A phenylalanine perched on a loop just after two prolines is the landmark of this site on a DsrE family protein from Reinekea. Beside it runs a helix carrying small alanines, acidic side chains and a tyrosine. The binder was a 94-residue miniprotein. Its complexes were predicted and every change in binding was judged by a computational model, so nothing here was measured.

Target sequence: MQCNKVFAILSFALTAAVSAENLSPGIVTTSPYVAQIEAHTATELDHILQRVDSILKEEQSYSVSSPVALVLHGAEIQAFLKSNYQQNQALVDLAAKLDAYNAVEIQVCETWMRLNGVDHSQLPPFISTVPYGPAAEAALVDQGYEYF

Starting binder: MRKRYELEFTEEEFRALKRAMARFKRRDKEMVATFKSLRFEYHEGRFIAIVSLSEDELRELLEYLEESAEEADEEDAEILREIAEDIREILAAA

Modelled complex:
């Protein structure tokens, strides 16, 4: 009978050792994430934020992780208008909490804002803006962000 | 159990805090705990950010603010130092 399997066993053991070295202590590599927003509704936003909140509750540290980017460029932005806050309190407070933890980064399309007569002062203080939401999302994907 | 202190931040103060956090990738358990209780109150077109902190959390936030003010731009550094001074006054009275 042939002894070829002896070499395969040794190669497997060496491969396992190399794999352990790729997980060097003190270095955590994770892909950055961007939210996939398709319906552009407050319900879809809430589901995304609830997913992030669930992960945050399971993790105790974000020292090496990146926030989930949310690039908003549709009607879902209306949920963040200060004038709508009483109707959207739970959603807005959740978003603010997650932003403060650096678990999310919420970016609103300035083009949408102009078309809808919205200026930055009508949005909560944790909202960032980008000139054109679709381009900003595409740029993140080009930088290697994965959909969340 | 432990006494908790409510801190209120104007929108400008909250933005300075957010910029400080984004500039330093040192989010850890101490800083995450600082914002566990974050909520808003909305008054006359402006949010007030409110956090409820223990004495230990105040001390940790103070250290963070002092470090961040050394590395922030001048405008933010002034805001962060004013917040830190308010915290020092709270802690001195505790």
């Amino acid at each position: 009978m042939q002894c070829n399997k002896v070499f395969a066993i040794l190669s497997f053991a060496l491969t396992a050792a190399v794999s352990a070295e790729n997980l060097s202590p003190g270095i955590v590599t994770t892909s950055p994430y961007v939210a996939q927003i398709e319906a552009h509704t407050a319900t879809e936003l809430d589901h995304i934020l609830q997913r992030v909140d669930s992960i945050l509750k399971e993790e105790q540290s974000y020292s090496v992780s990146s926030p989930v980017a949310l690039v908003l460029h549709g009607a879902e932005i209306q949920a963040f208008l200060k004038s709508n806050y009483q109707q959207n309190q739970a959603l807005v407070d959740l978003a603010a909490k997650l932003d403060a933890y650096n678990a999310v980064e919420i970016q609103v399309c300035e083009t949408w804002m102009r078309l809808n007569g919205v200026d930055h002062s009508q949005l909560p203080p944790f909202i960032s803006t980008v000139p054109y939401g679709p381009a900003a999302e595409a740029a993140l994907v080009d930088q290697g962000y994965e959909y969340f | 159990m432990r006494k908790r202190y409510e801190l209120e931040f104007t929108e400008e103060e909250f933005r300075a805090l957010k910029r400080a956090m984004a500039r330093f990738k040192r989010r850890d358990k101490e800083m995450v705990a600082t914002f566990k209780s974050l909520r808003f109150e909305y008054h006359e077109g402006r949010f007030i950010a409110i956090v409820s902190l223990s004495e230990d959390e105040l001390r940790e936030l103070l250290e963070y603010l002092e470090e961040s003010a050394e590395e922030a731009d001048e405008e933010d550094a002034e805001i962060l130092r004013e917040i830190a001074e308010d915290i020092r006054e709270i802690l001195a009275a505790a």

Each mutant was built on the best design so far and compared with it, and its swaps were carried forward only if it came out ahead.

The first mutant put glycine in place of the binder's Glu11, serine in place of Val32 and serine in place of Phe47. Glu11 had formed a salt bridge with the target's Lys82 and touched Pro125, Val32 had met Tyr101, and Phe47 had rested against Lys82, Tyr85, Pro124 and Pro125. The combination was expected to hurt badly. No reliable binding arrangement emerged, perhaps because a charge pair and considerable nonpolar surface vanished together.

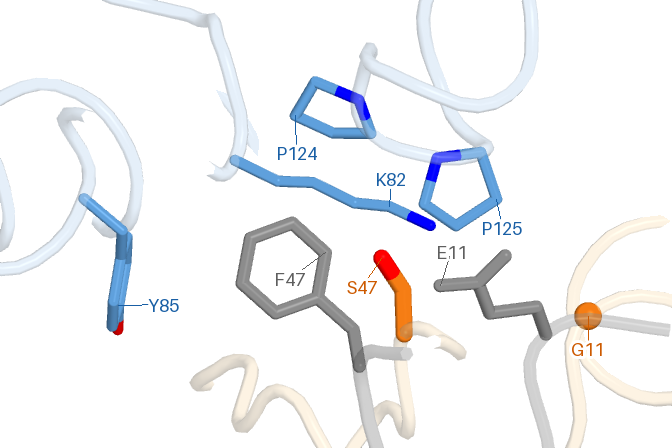
Serine in place of Phe47 and glycine in place of Glu11 near the target's Lys82, Tyr85 and Pro125, with old side chains gray, new ones orange and target residues blue. The close-ups each come from a single predicted structure, whose polar contacts are dashed; the text follows the consensus of the predictions, so the two can differ.

Arginine went in place of Lys18, which lay on the binder's first helix against the target's Phe126 and formed a salt bridge with Asp99. This mutant was expected to be a much stronger binder, and the swap was kept. Arginine held the same partners, while the binder's Tyr42 gained contact with the target's Ser83. Its broad, flat guanidinium group probably suited a spot with a carboxylate beside an aromatic ring.

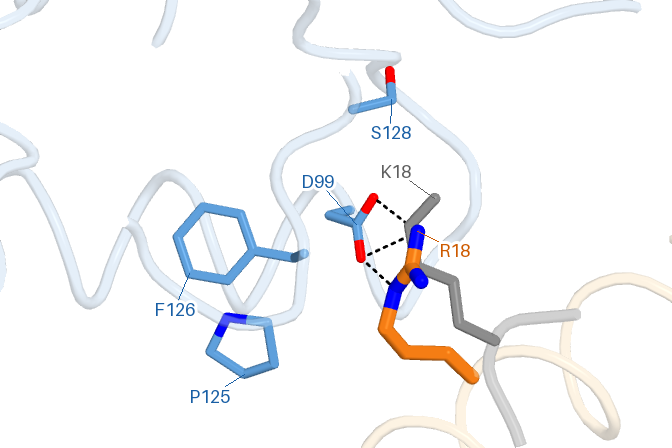
Arginine in place of Lys18, with the target's Asp99 and Phe126.

One helical turn along, lysine was tried in place of Ala22, which had no lasting contact with the target. The swap was expected to help and was carried forward. Lysine formed a salt bridge with the target's Asp99 and hydrogen bonds to that residue's backbone and to Asn102, apparently reaching polar groups too distant for alanine.

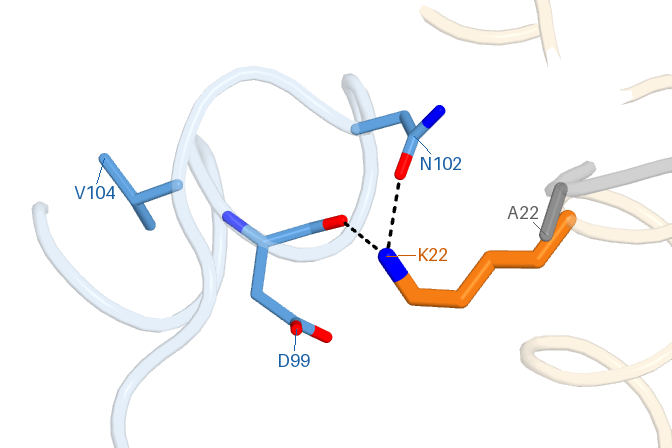
Lysine in place of Ala22, with the target's Asp99 and Asn102.

Next came leucine in place of Lys25, glutamine in place of Lys36 and valine in place of Phe40. Lys25 had no regular partner, and Lys36 only grazed the target's Lys97 and Tyr101. Phe40, on the binder's second strand, touched the target's Tyr85, Val92, Ala96 and Phe126 and hydrogen-bonded to Tyr85 through its backbone. Weaker binding was expected. Leucine and glutamine found contacts, but valine lost Val92, Ala96 and Phe126, suggesting that it was too short to span this nonpolar patch.

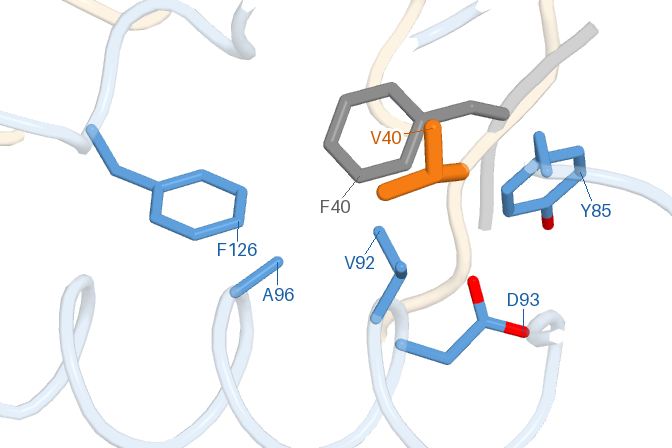
Valine in place of Phe40, with the target's Tyr85, Val92, Ala96 and Phe126.

Another mutant combined isoleucine in place of that same Phe40, isoleucine in place of Arg27, which touched the target's Val64 and Tyr101, and methionine in place of Ala33, which had no partner. Together they were expected to hurt. Ile27 widened its contacts, but Ile40 fell short of the target's Phe126, and the binder's Glu11 lost its salt bridge. Those losses may have outweighed the gain.

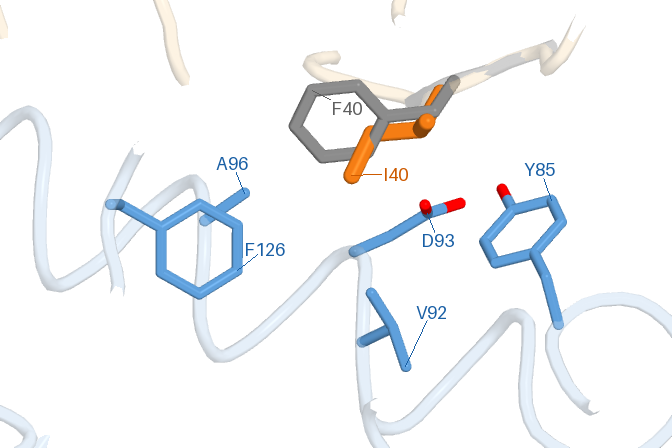
Isoleucine in place of Phe40 near the target's Val92, Ala96 and Phe126, with the old binder overlaid on the new pose.

Tyrosine in place of Phe40 was tested with glutamine in place of Met21 and lysine in place of Arg39. Met21 had brushed the target's Ala100, and Arg39 its Tyr85 and Asp93. The result was expected to be a far weaker binder. The pose moved, Gln21 and Lys39 found no partners, and Tyr40 left the target's Tyr85 and Val92 while hydrogen-bonding to Asp99. The binder's Lys22 lost its bonds to that aspartate, so the new hydroxyl may have competed for it.

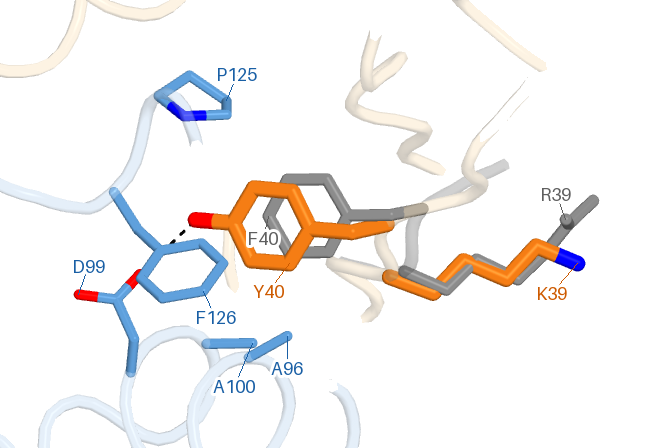
Tyrosine in place of Phe40 and lysine in place of Arg39 near the target's Ala96, Asp99 and Phe126, with the old binder overlaid.

On the binder's second helix, leucine went in place of Val32, a neighbor of the target's Tyr101. Essentially no change in binding was expected, and valine stayed. Leucine added contact with the target's Tyr62 and a backbone hydrogen bond to Tyr101, so extra contacts did not guarantee a predicted gain.

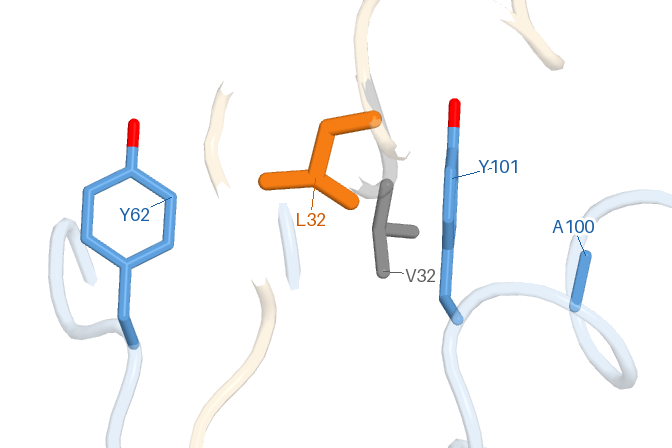
Leucine in place of Val32, with the target's Tyr62 and Tyr101.

Arginine was then put in place of Lys29, which by now had no consistent target contact. This was expected neither to help nor to hurt, and was dropped. Arginine found no partner either, as might be anticipated for a like-charged swap outside the interface.

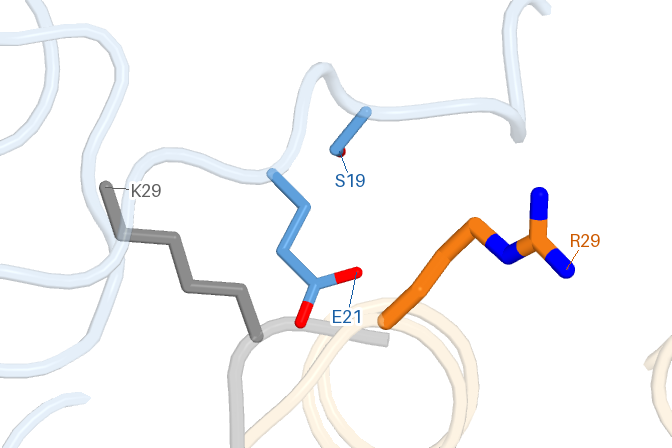
Arginine in place of Lys29 near the target's Ser19 and Glu21, with the old binder overlaid.

The following mutant carried arginine in place of Met21, tyrosine in place of Phe35 and isoleucine in place of Ala94. Met21 grazed the target's Ala100, Phe35 leaned on it, and Ala94 had no target contact. This design was expected to be a stronger binder, and all three swaps were kept. Arg21 and Tyr35 both lay against Ala100, while Ile94 made no contact. The binder's Arg18 and Lys22 gained salt bridges to the target's Glu105, with Lys22 giving up Asp99 and Asn102. The rearranged charge pairs may have contributed, though no single swap could be credited from this mutant.

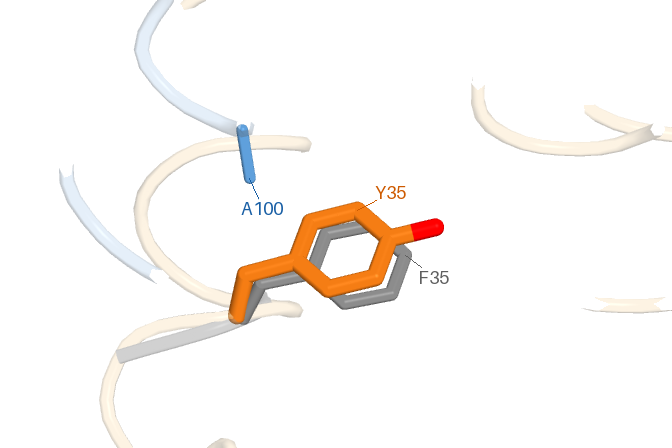
Tyrosine in place of Phe35 beside the target's Ala100, with the old binder overlaid.

Valine in place of Glu11, glutamine in place of Tyr42 and histidine in place of Arg46 all altered neighbors of the target's Lys82. Glu11 paired with its charge, Tyr42 lay against it and Ser83, and Arg46 skimmed it. The set was expected to hurt severely. No dependable pose was found, plausibly because the lysine lost both its counter-charge and an aromatic cover.

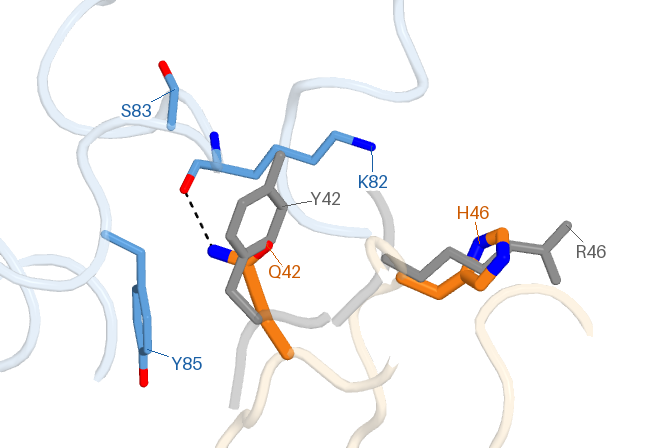
Glutamine in place of Tyr42 and histidine in place of Arg46, with the target's Lys82, Ser83 and Tyr85.

Arginine in place of Tyr42 came with tyrosine in place of Phe47, which touched the target's Lys82, Tyr85 and Pro124, and alanine in place of Glu6, which had no partner. Much weaker binding was expected. Tyr47 preserved its predecessor's contacts, but Arg42 hardly reached Lys82 or Ser83. Trading a ring for a positive charge beside the target's lysine was the likeliest cause, though it was not tested alone.

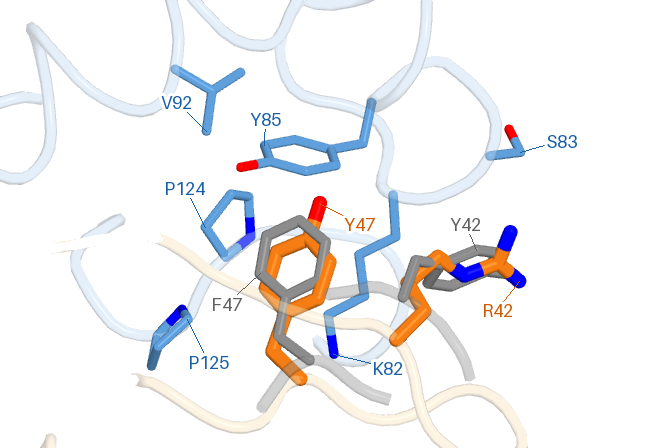
Tyrosine in place of Phe47 and arginine in place of Tyr42, with the target's Lys82, Ser83, Tyr85 and Pro124.

Proline went in place of Lys36, a binder loop residue in light contact with the target's Lys97 and Tyr101. The swap was expected to hurt. Proline made no lasting contact and the binder shifted, possibly because the rigid ring reshaped the loop leading toward its Leu38 and Phe40.

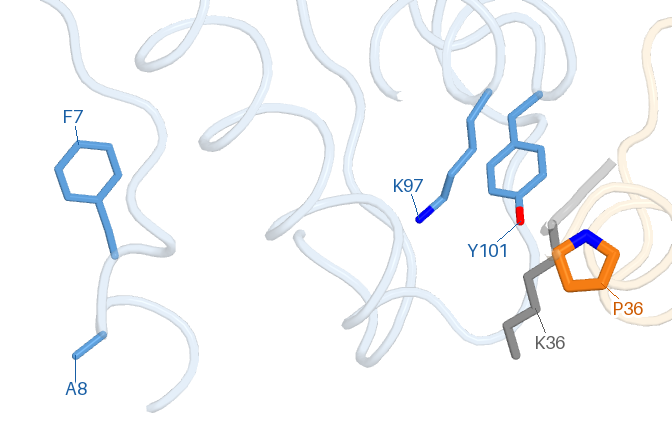
Proline in place of Lys36, with the target's Lys97 and Tyr101.

Tryptophan in place of Phe40 was joined by isoleucine in place of Phe14 and serine in place of Lys25. Phe14 had covered the target's Pro125 and Phe126, and Lys25 had grazed Asn102. This mutant was expected to bind far more weakly. In an altered pose, Ile14 lost Phe126, Ser25 had no partner, and Trp40 lost Tyr85 and Val92 while gaining Pro125. Shrinking one side chain and enlarging another probably spoiled the fit around Phe126.

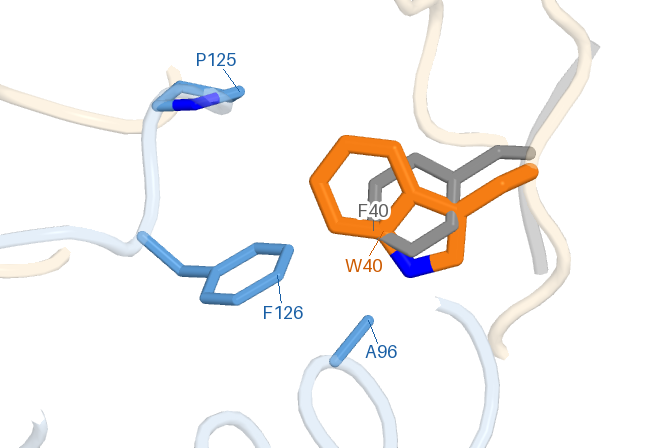
Tryptophan in place of Phe40 near the target's Ala96, Pro125 and Phe126, with the old binder overlaid.

Phenylalanine was restored in place of Tyr35, along with leucine in place of Lys36 and tyrosine in place of Arg39. Tyr35 had rested on the target's Ala100, while the other two sat at the fringe of the interface. The swaps were expected to hurt greatly. None of the new residues held a contact, and the displaced binder's Leu38 lost the target's Ala96. Since Phe35 had served in earlier designs, the other swaps were plausible suspects.

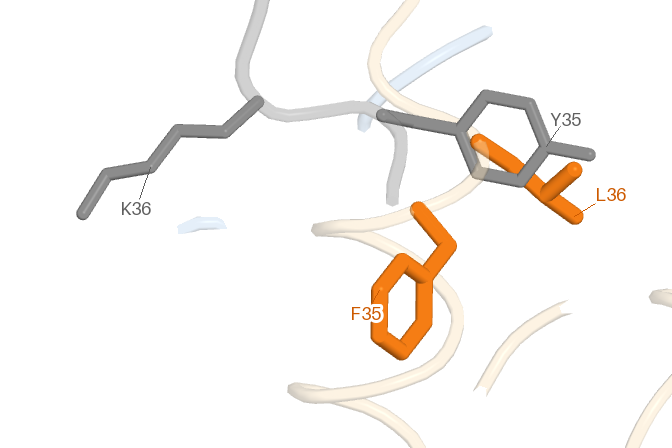
Phenylalanine in place of Tyr35 and leucine in place of Lys36, with the old binder overlaid and no target residue near enough to draw.

Histidine in place of Arg18, phenylalanine in place of Leu38 and asparagine in place of Phe40 were tried together. Arg18 had bridged the target's Asp99 and Glu105 and hydrogen-bonded to the backbone of Phe126, while Leu38 and Phe40 both met Ala96. A far weaker binder was expected. The pose changed, His18 kept a hydrogen bond to Asp99 but neither salt bridge, Phe38 left Ala96, and Asn40 retained only that alanine. Charge pairing and nonpolar fit seemed to suffer at once.

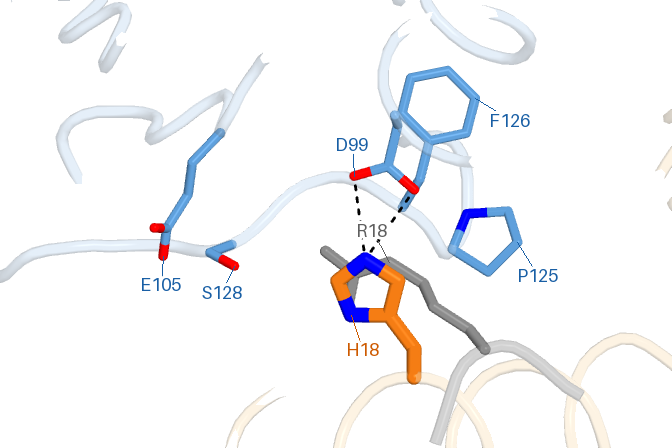
Histidine in place of Arg18, with the target's Asp99, Glu105 and Phe126.

Methionine was returned in place of Arg21, which lay against the target's Ala100. This reversal was expected to hurt, indicating that arginine had contributed to the earlier gain. Methionine still touched Ala100, and the binder's Lys22 regained Asp99 and Asn102. The contacts did not explain the loss, although a positive charge near the target's acidic residues may have mattered.

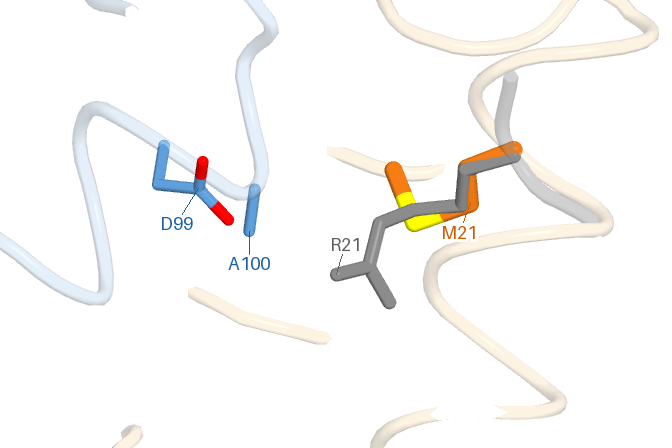
Methionine in place of Arg21, with the target's Asp99 and Ala100.

Valine in place of Phe40 was revisited with tryptophan in place of Met1 and glutamate in place of Arg4, two binder residues without target contacts. The mutant was expected to be a weaker binder. The pose shifted, Trp1 and Glu4 stayed out of contact, and valine again lost the target's Val92, Ala96 and Phe126. This strengthened the inference that the position needed phenylalanine's reach.

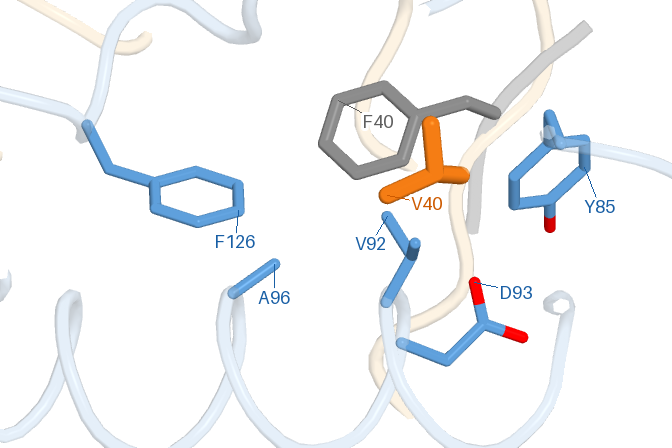
Valine in place of Phe40, with the target's Tyr85, Val92, Ala96 and Phe126.

Valine was put in place of Tyr35, whose ring met the target's Ala100. On its own, this swap was expected to hurt badly. Valine touched Ala100 and Tyr101, but the binder moved, its Phe40 losing the target's Val92 and its Tyr42 losing Ser83. A large ring here probably helped set the angle of the whole interface.

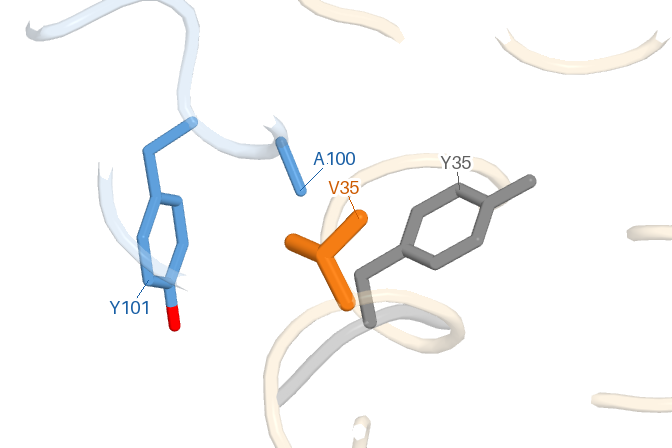
Valine in place of Tyr35 near the target's Ala100 and Tyr101, with the old binder overlaid.

The best design overall differed from the start by Arg18, Arg21, Lys22, Tyr35 and Ile94. Its interface was confidently modelled, and it was expected to be a much stronger binder than the starting design.

Final binder: MRKRYELEFTEEEFRALRRARKRFKRRDKEMVATYKSLRFEYHEGRFIAIVSLSEDELRELLEYLEESAEEADEEDAEILREIAEDIREILAAI

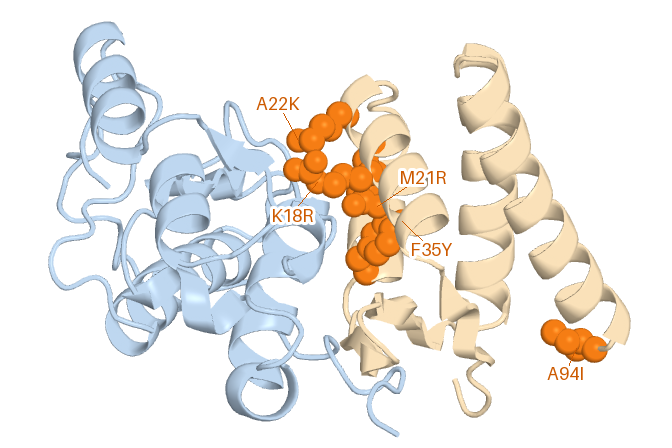
The final complex, with the target pale blue, the binder pale orange and side chains changed from the start as orange spheres.

The predictions favored positive charge on the binder's first helix, facing the target's Asp99 and Glu105: arginine at 18 above all, supported by arginine at 21 and lysine at 22. They also favored a broad nonpolar face, with the binder's Phe14 over the target's Pro125 and Phe126, Leu38 on Ala96, an aromatic ring at 35 on Ala100, and Phe40 spanning Tyr85 to Phe126. Every mutant that replaced Phe40 fared worse, although each carried other swaps. Around the target's Lys82, the better designs retained the binder's acidic Glu11 and aromatic Tyr42 and Phe47, again on evidence from combined swaps. Binder positions 29 and 32 tolerated conservative changes. The predictions argued against shrinking the interface rings, making position 40 bulkier or polar, placing a positive charge at 42, and stiffening the loop with proline at 36.